Side-chain replacements in a nanobody against a Rahnella phage tail termination protein

The target is the phage tail termination protein from Rahnella: MTPSMHERFKQWITESGLIAGYKLQMYQWRQLTADKGTQRYAVIQPNGGTPVRNDLGSEFYILLMIVAGQNDVEQPALDAQAIINFTQANPFDDCLGYIENMDATPTPVFTEENRMVLRLQFRIVYGE

The starting nanobody, numbered sequentially rather than by an antibody scheme: QVQLQESGGGLVQAGGSLRLSCTYSGQGLSIKIAGWFRQAPGKERETVATIFWNNSMTQYADAVKGRFTISRDNAKDTVYLEMNSLKPEDTAVYYCASLSRRSGGSFRANWGQGTQVTVSS

In silico complex, binder last:
Amino acid sequence: MTPSMHERFKQWITESGLIAGYKLQMYQWRQLTADKGTQRYAVIQPNGGTPVRNDLGSEFYILLMIVAGQNDVEQPALDAQAIINFTQANPFDDCLGYIENMDATPTPVFTEENRMVLRLQFRIVYGE
Amino acid sequence: QVQLQESGGGLVQAGGSLRLSCTYSGQGLSIKIAGWFRQAPGKERETVATIFWNNSMTQYADAVKGRFTISRDNAKDTVYLEMNSLKPEDTAVYYCASLSRRSGGSFRANWGQGTQVTVSS
């Protein structure tokens, strides 16, 4: 069974080591019951795509949400930038195909509990 | 296996122009995307320009838009980077790279060895 694109992205980002201190979740952010406000999360969400085309292959969009702990800003912002830089240095991957980050610098938003959320959008092109 | 050979690097004064070439050789793989990348001393490698083999769609880093042009010549299996209005901050080792489709649907990423571009003021 061929893994879905968001499962391939999960493997790719996990192998990068750049989210090692983050709780990885798929599809939606869910605060863990044991989280007292300091847990960091990385949430992988499919964000659309196009059907397979001739030699170009399918386009898929992935959203990676970095959800910081309460009052936790600087390190998660640095980690998000490191992920962007990693993508630019490694845009060709044997499993994913071509990957690019769609945003130069994400605009932070904050939850009511003062958790910073950074949204990184990626475009992935692969062949059939 | 596809092999890539860069050429055309060198020393040029600010405001000058250079044309980099990347010639692909080898058998058994179909190139789908190619690109030029650069790494300046003390910095991480970054994308400069990409070109899709099928439709010649191009993409450029913001820092080079309007100054650099990526193009290809299918007859010569060659990808070019025309660099105009060069600035000292364009100084870097420039790498050619490709993403080829293998039989069975997987990809193979291939990188050249790099060519130095030095822009003096």
């Amino acid at each position: 069974m061929t893994p879905s694109m968001h499962e391939r992205f999960k493997q790719w980002i996990t192998e990068s080591g750049l989210i090692a201190g983050y709780k990885l979740q798929m599809y939606q952010w869910r605060q863990l019951t044991a989280d007292k406000g300091t847990q960091r999360y990385a949430v992988i969400q499919p964000n659309g795509g196009t059907p397979v085309r001739n030699d170009l292959g399918s386009e898929f969009y992935i959203l990676l949400m970095i959800v910081a702990g309460q009052n936790d800003v600087e390190q998660p912002a640095l980690d998000a930038q490191a992920i962007i830089n990693f993508t630019q240095a490694n845009p060709f991957d044997d499993c994913l195909g071509y990957i690019e980050n769609m945003d130069a610098t994400p605009t932070p938003v904050f939850t009511e509990e003062n958790r910073m959320v950074l949204r990184l959008q990626f475009r992935i092109v692969y062949g059939e | 296996q596809v092999q890539l050979q860069e050429s055309g690097g060198g020393l040029v004064q600010a405001g000058g122009s250079l044309r980099l070439s990347c010639t692909y050789s080898g058998q058994g793989l179909s190139i789908k995307i190619a690109g030029w990348f650069r790494q300046a001393p003390g910095k991480e490698r970054e994308t400069v320009a990409t070109i899709f083999w099928n439709n010649s769609m191009t993409q450029y880093a913001d820092a080079v838009k309007g100054r650099f042009t990526i193009s290809r010549d299918n007859a010569k299996d060659t990808v070019y980077l025309e660099m105009n209005s060069l600035k000292p901050e364009d100084t870097a080792v420039y790498y050619c790279a490709s993403l080829s489709r293998r039989s069975g649907g997987s990809f193979r990423a291939n990188w050249g060895q790099g060519t130095q571009v030095t822009v003096s003021s």

All structures and outcomes here were computed, not measured.

1. The first variant combined Phe52Glu and Arg101Asn. In the binder, CDR2's Phe52 lay against target Leu56, Tyr98 and Val125, while CDR3's Arg101 touched Gly127 and hydrogen-bonded to the Glu128 backbone. With both replacements, predicted association seemed to hold, and the starting design stayed. Glu52 formed a salt bridge with target Arg123, Asn101 made little contact, and binder Gln59 lost its hydrogen bonds. The bridge may have offset the losses.

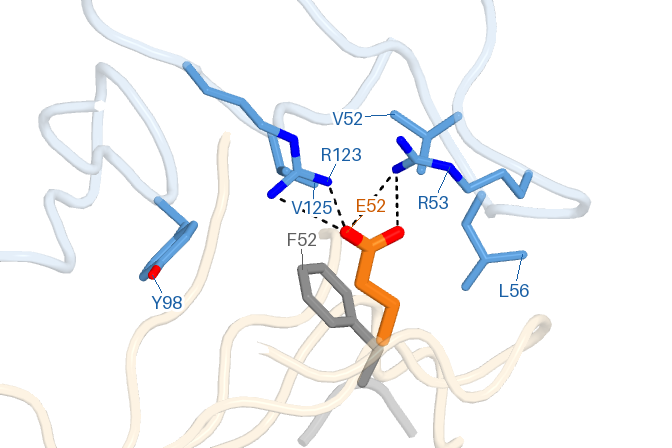
Phe52Glu near target Leu56, Tyr98, Arg123 and Val125, with the old side chain gray, the new one orange and target residues blue. Each close-up shows one of several predicted models, with close polar atoms joined by dashes; a bond that most other predictions lack is treated as absent in the text.

2. Gly35Glu changed a CDR1 glycine that grazed target Phe92. Predicted binding strength was far lower than for the starting design. No reliable placement emerged, but a charged side chain probably had neither room nor a polar partner beside that ring.

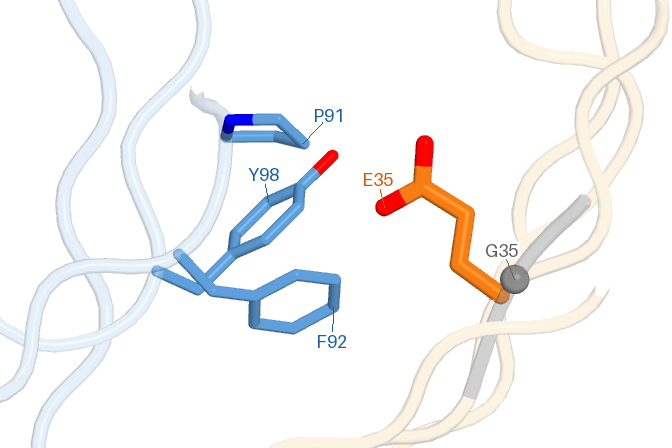
Gly35Glu beside target Pro91, Phe92 and Tyr98.

3. Leu99Ile and Arg108Asn came together in CDR3, where Leu99 rested against target Phe92, Gly97 and Tyr98, and Arg108 brushed Asp94. The takeaway was that predicted binding deteriorated. The complex was too uncertain to interpret, and neither replacement could be singled out.

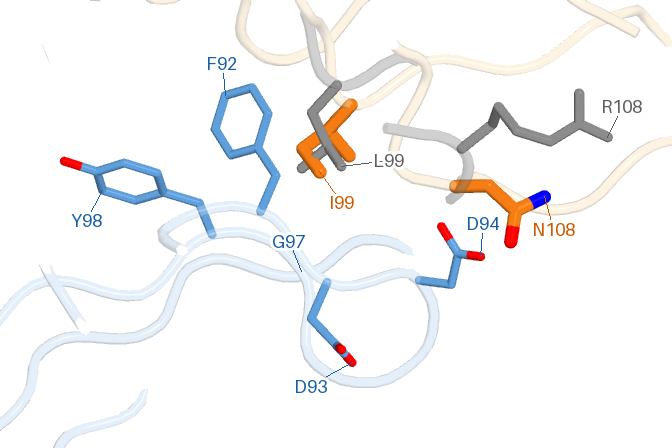
Leu99Ile and Arg108Asn with target Phe92, Asp94, Gly97 and Tyr98.

4. Gln59Tyr replaced a CDR2 amide that hydrogen-bonded to target Tyr98 and Glu100. Set against the best design so far, modelled affinity came out behind. The new contacts were unclear. Since the first variant had tolerated losing those bonds, tyrosine's bulk was a plausible cause.

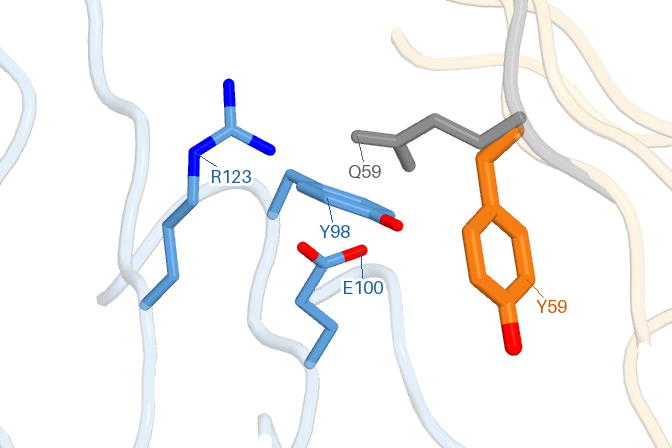
Gln59Tyr, overlaid on the earlier design's pose, near target Tyr98, Glu100 and Arg123.

5. Ala97Ile enlarged a CDR3 residue that sat against target Phe92. Due to this replacement, the predicted interaction was severely undermined. There was no dependable structure, but branched isoleucine likely took up space the target's ring needed.

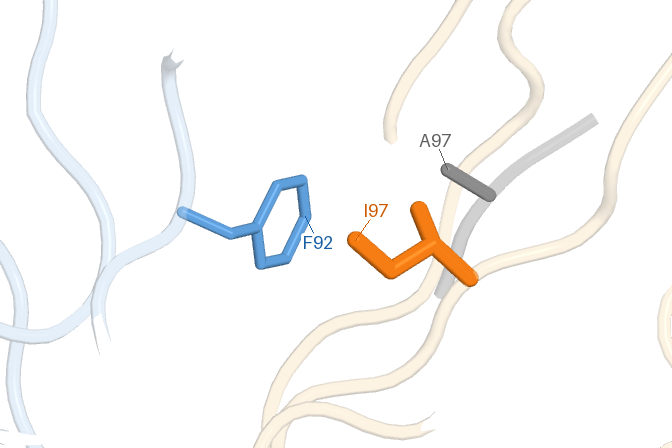
Ala97Ile next to target Phe92.

6. Gly35Ile was paired with Leu99Ile. The glycine had skimmed target Phe92, and the leucine had contacted Phe92, Gly97 and Tyr98. With this pair, predicted association deteriorated sharply, and the binder's placement was uncertain. Neither effect was isolated, but poor results with both charged and nonpolar residues at position 35 suggested a shortage of room.

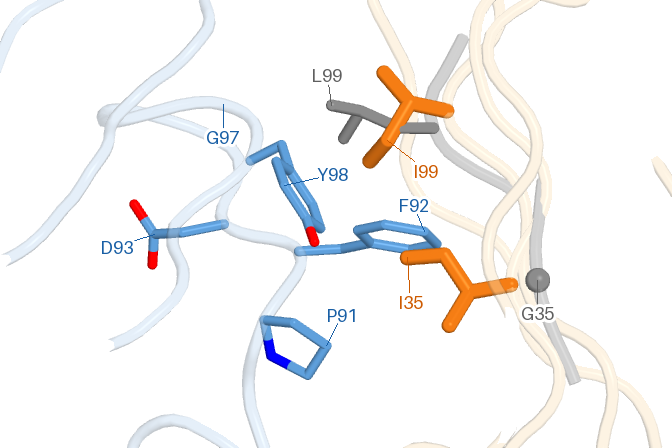
Gly35Ile and Leu99Ile, overlaid on the earlier design's pose, near target Pro91, Phe92 and Tyr98.

7. Ile33Thr came with Gly105Gln. CDR1's Ile33 leaned on target Phe92 and Tyr98, whereas CDR3's Gly105 had no consistent partner. Computed binding strength was lower than for the best design so far. No trustworthy pose resulted. A smaller, more polar threonine may have covered the rings less well, though Gln105 could also have contributed.

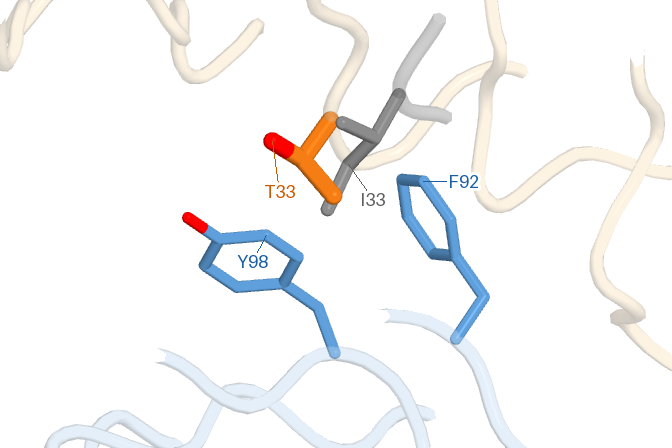
Ile33Thr with target Phe92 and Tyr98.

8. Lys32Gln removed a CDR1 charge in glancing contact with target Asp55. The upshot was that predicted binding held steady, and the replacement was not kept. Gln32 found no lasting partner, suggesting that the lysine had added little. Elsewhere, binder Phe107 gained a backbone hydrogen bond with target Asp94, and binder Arg101 let go of Glu128.

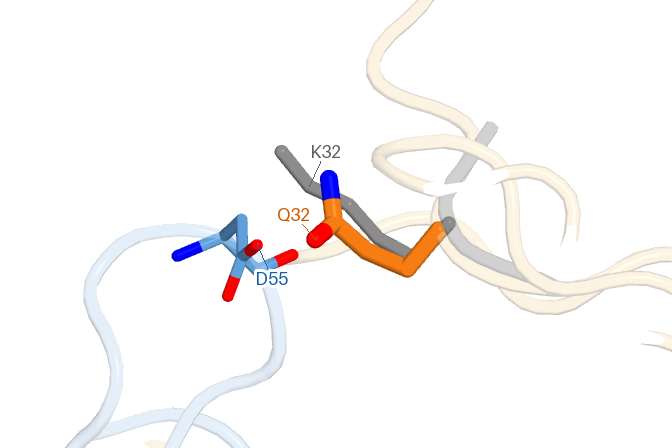
Lys32Gln near target Asp55.

9. Lys32Phe put an aromatic ring in place of the same lysine near target Asp55. Predicted affinity came out ahead, making this the best design so far. Phe32 settled against target Val125, and binder Phe107 reached Leu96. The shifts at target Asp94 and Glu128 matched those seen with glutamine, so the added nonpolar contact was the likelier source of the gain.

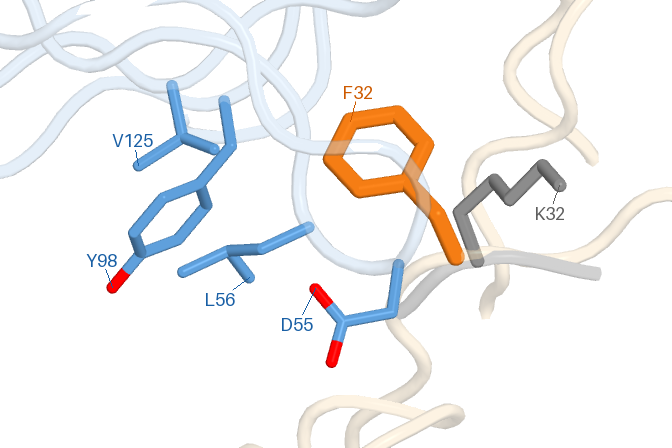
Lys32Phe among target Asp55, Leu56, Tyr98 and Val125.

10. On the Phe32 design, Ala97Asn replaced the methyl group touching target Phe92. The modelled interaction was undermined as a result. Asn97 still met the ring, but binder Phe32 traded target Val125 for Gly127, and binder Arg108 took over from Phe107 in bonding to Asp94. As with isoleucine, extra bulk here probably disturbed the fit.

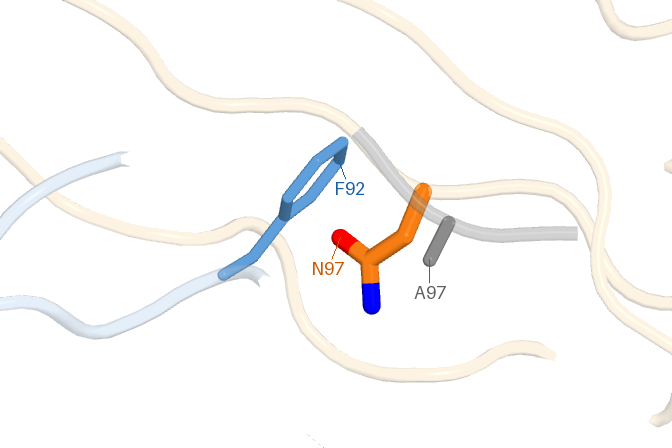
Ala97Asn next to target Phe92.

11. Ala34Met lengthened a CDR1 residue at the fringe of target Phe92. With it, predicted association seemed to hold, and alanine stayed. Met34 still hardly reached the ring, which may explain the indifference. New hydrogen bonds elsewhere, to target Arg123 and Tyr126, brought no evident benefit.

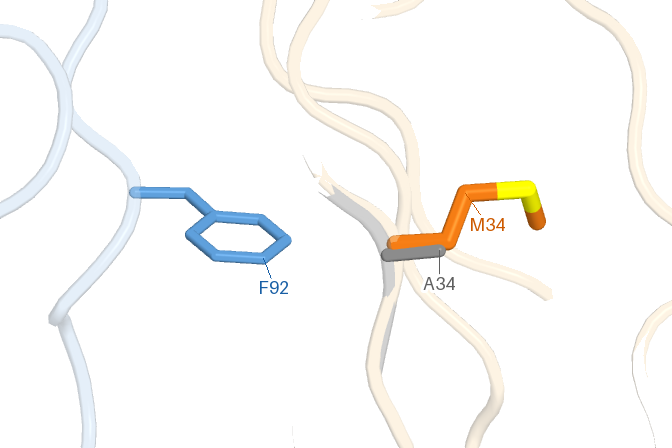
Ala34Met near target Phe92.

12. Met57Glu and Gly105Thr were made together. CDR2's Met57 had no regular contact, and Gly105 by now grazed target Arg8 and Glu128. Predicted binding strength was higher than for the best design so far, and both were carried forward. Glu57 formed a salt bridge with target Arg123 despite the like charge of target Glu59 nearby, while Thr105 only brushed Arg8 and Tyr126. Binder Gln59 lost its hydrogen bonds. The bridge was the more plausible benefit, but neither replacement was tested alone.

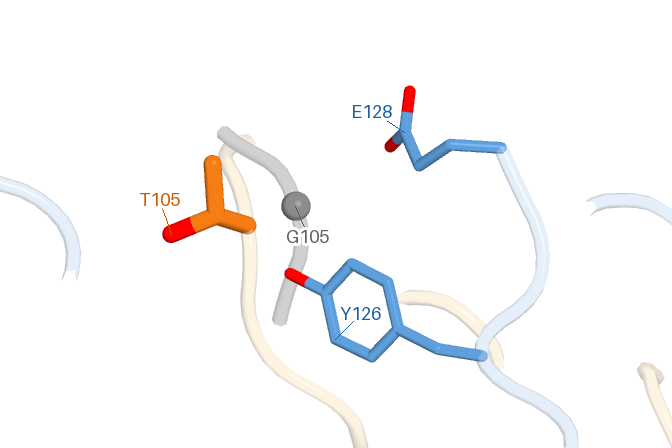
Gly105Thr near target Tyr126 and Glu128.

13. Leu99Val and Gly104Pro followed in CDR3. Leu99 lay against target Phe92 and Gly97, and Gly104 lightly touched Glu128. The takeaway here was a steep fall in predicted binding. Val99 kept the same partners and Pro104 skimmed Tyr126, so the contacts did not explain the drop. Valine may have filled the space less well, or proline may have constrained the loop.

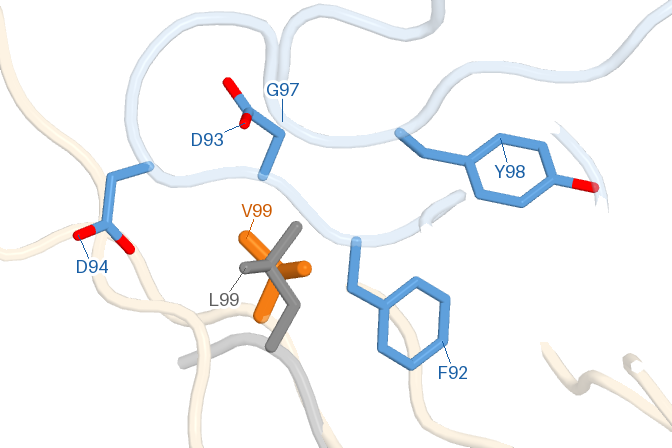
Leu99Val with target Phe92, Gly97 and Tyr98.

14. Leu99Val was next paired with Ser98His, whose serine made only marginal contact with target Phe92. Computed affinity came out far behind the best design so far. His98 remained marginal, Val99 retained leucine's partners, and binder Phe107 lost its backbone bond to target Asp94. Valine was the common suspect in this drop and the previous one, although it was never isolated.

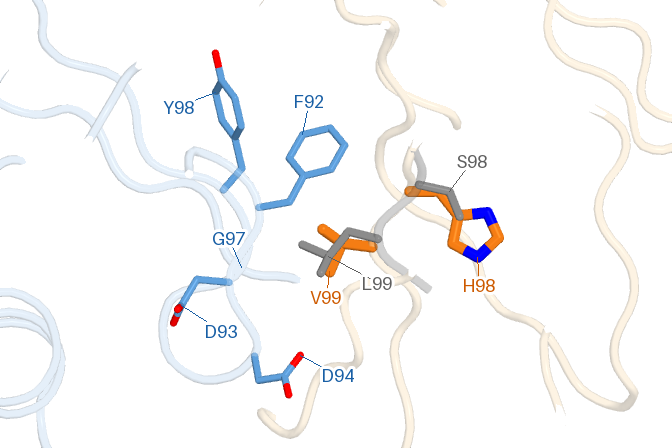
Ser98His and Leu99Val near target Phe92, Asp94 and Gly97.

15. Ala34Met returned alongside Asn55Asp in CDR2. The old residues just reached target Phe92 and Leu56, respectively. Due to the pair, the predicted interaction was undermined, though both light contacts persisted. Ala34Met had been neutral on an earlier design, which pointed toward the new aspartate, perhaps repelled by the target's own Asp55.

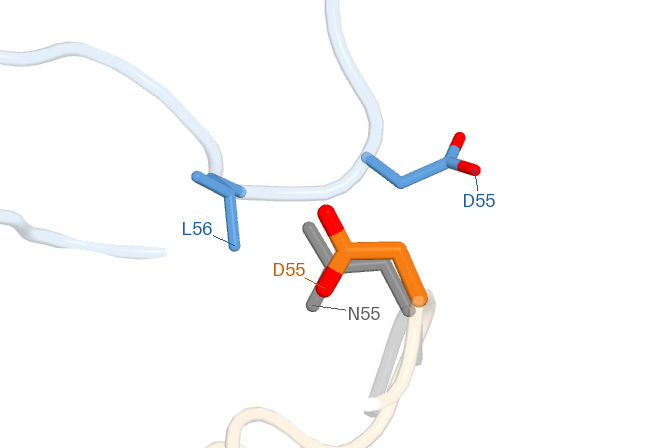
Binder Asn55Asp beside target Asp55 and Leu56.

16. Ala34Met, at the edge of target Phe92, was also combined with Arg101Leu. Arg101 had hydrogen-bonded to the target's Gly127 backbone and lain against Glu128. With these replacements, predicted association seemed to deteriorate. Met34 stayed peripheral, and Leu101 touched Gly127 without the hydrogen bond. Losing a polar group by the target's acidic end may have mattered, although asparagine had been tolerated here alongside Phe52Glu.

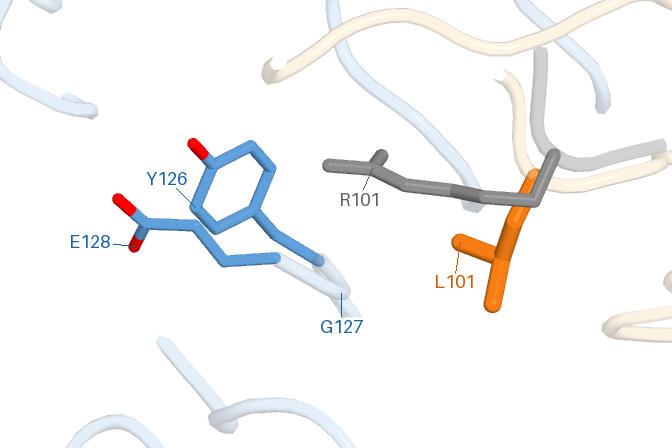
Arg101Leu near target Tyr126, Gly127 and Glu128.

The best design overall was variant 12, carrying Lys32Phe, Met57Glu and Gly105Thr. Its predicted binding was far better than the starting design's, with moderate confidence in the modelled interface.

Its sequence: QVQLQESGGGLVQAGGSLRLSCTYSGQGLSIFIAGWFRQAPGKERETVATIFWNNSETQYADAVKGRFTISRDNAKDTVYLEMNSLKPEDTAVYYCASLSRRSGTSFRANWGQGTQVTVSS

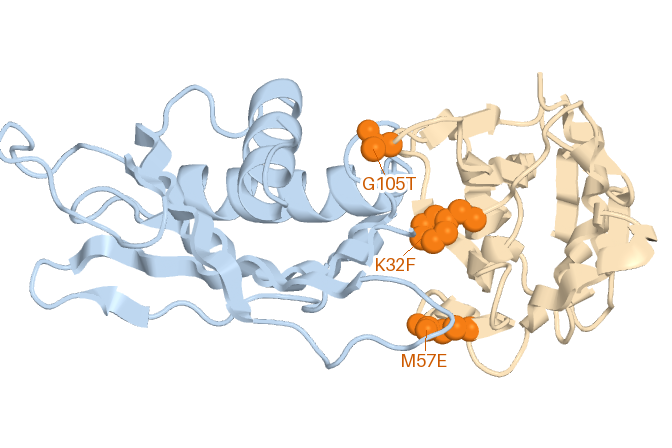
The final complex, with the target pale blue, the binder pale orange and side chains that differ from the start as orange spheres.

For this target, the predictions favored a close nonpolar fit around its Phe92, supplied by binder Ile33, Phe37, Thr50, Ala97 and Leu99. They also favored aromatic cover for target Val125 and its surroundings, from binder Phe32 and Phe52. Polar contacts completed the interface: binder Glu57 paired with target Arg123, the backbones of binder Phe107 and Ala109 bonded to target Asp94, and binder Arg45, Thr47 and Arg101 engaged the target's backbone.

The clearest thing to avoid was added bulk at binder Gly35 or Ala97, followed by tyrosine at 59. On the less certain evidence of paired replacements, the predictions also favored keeping isoleucine at 33, an uncharged residue at 55, a polar side chain at 101, and leucine rather than a beta-branched residue at 99.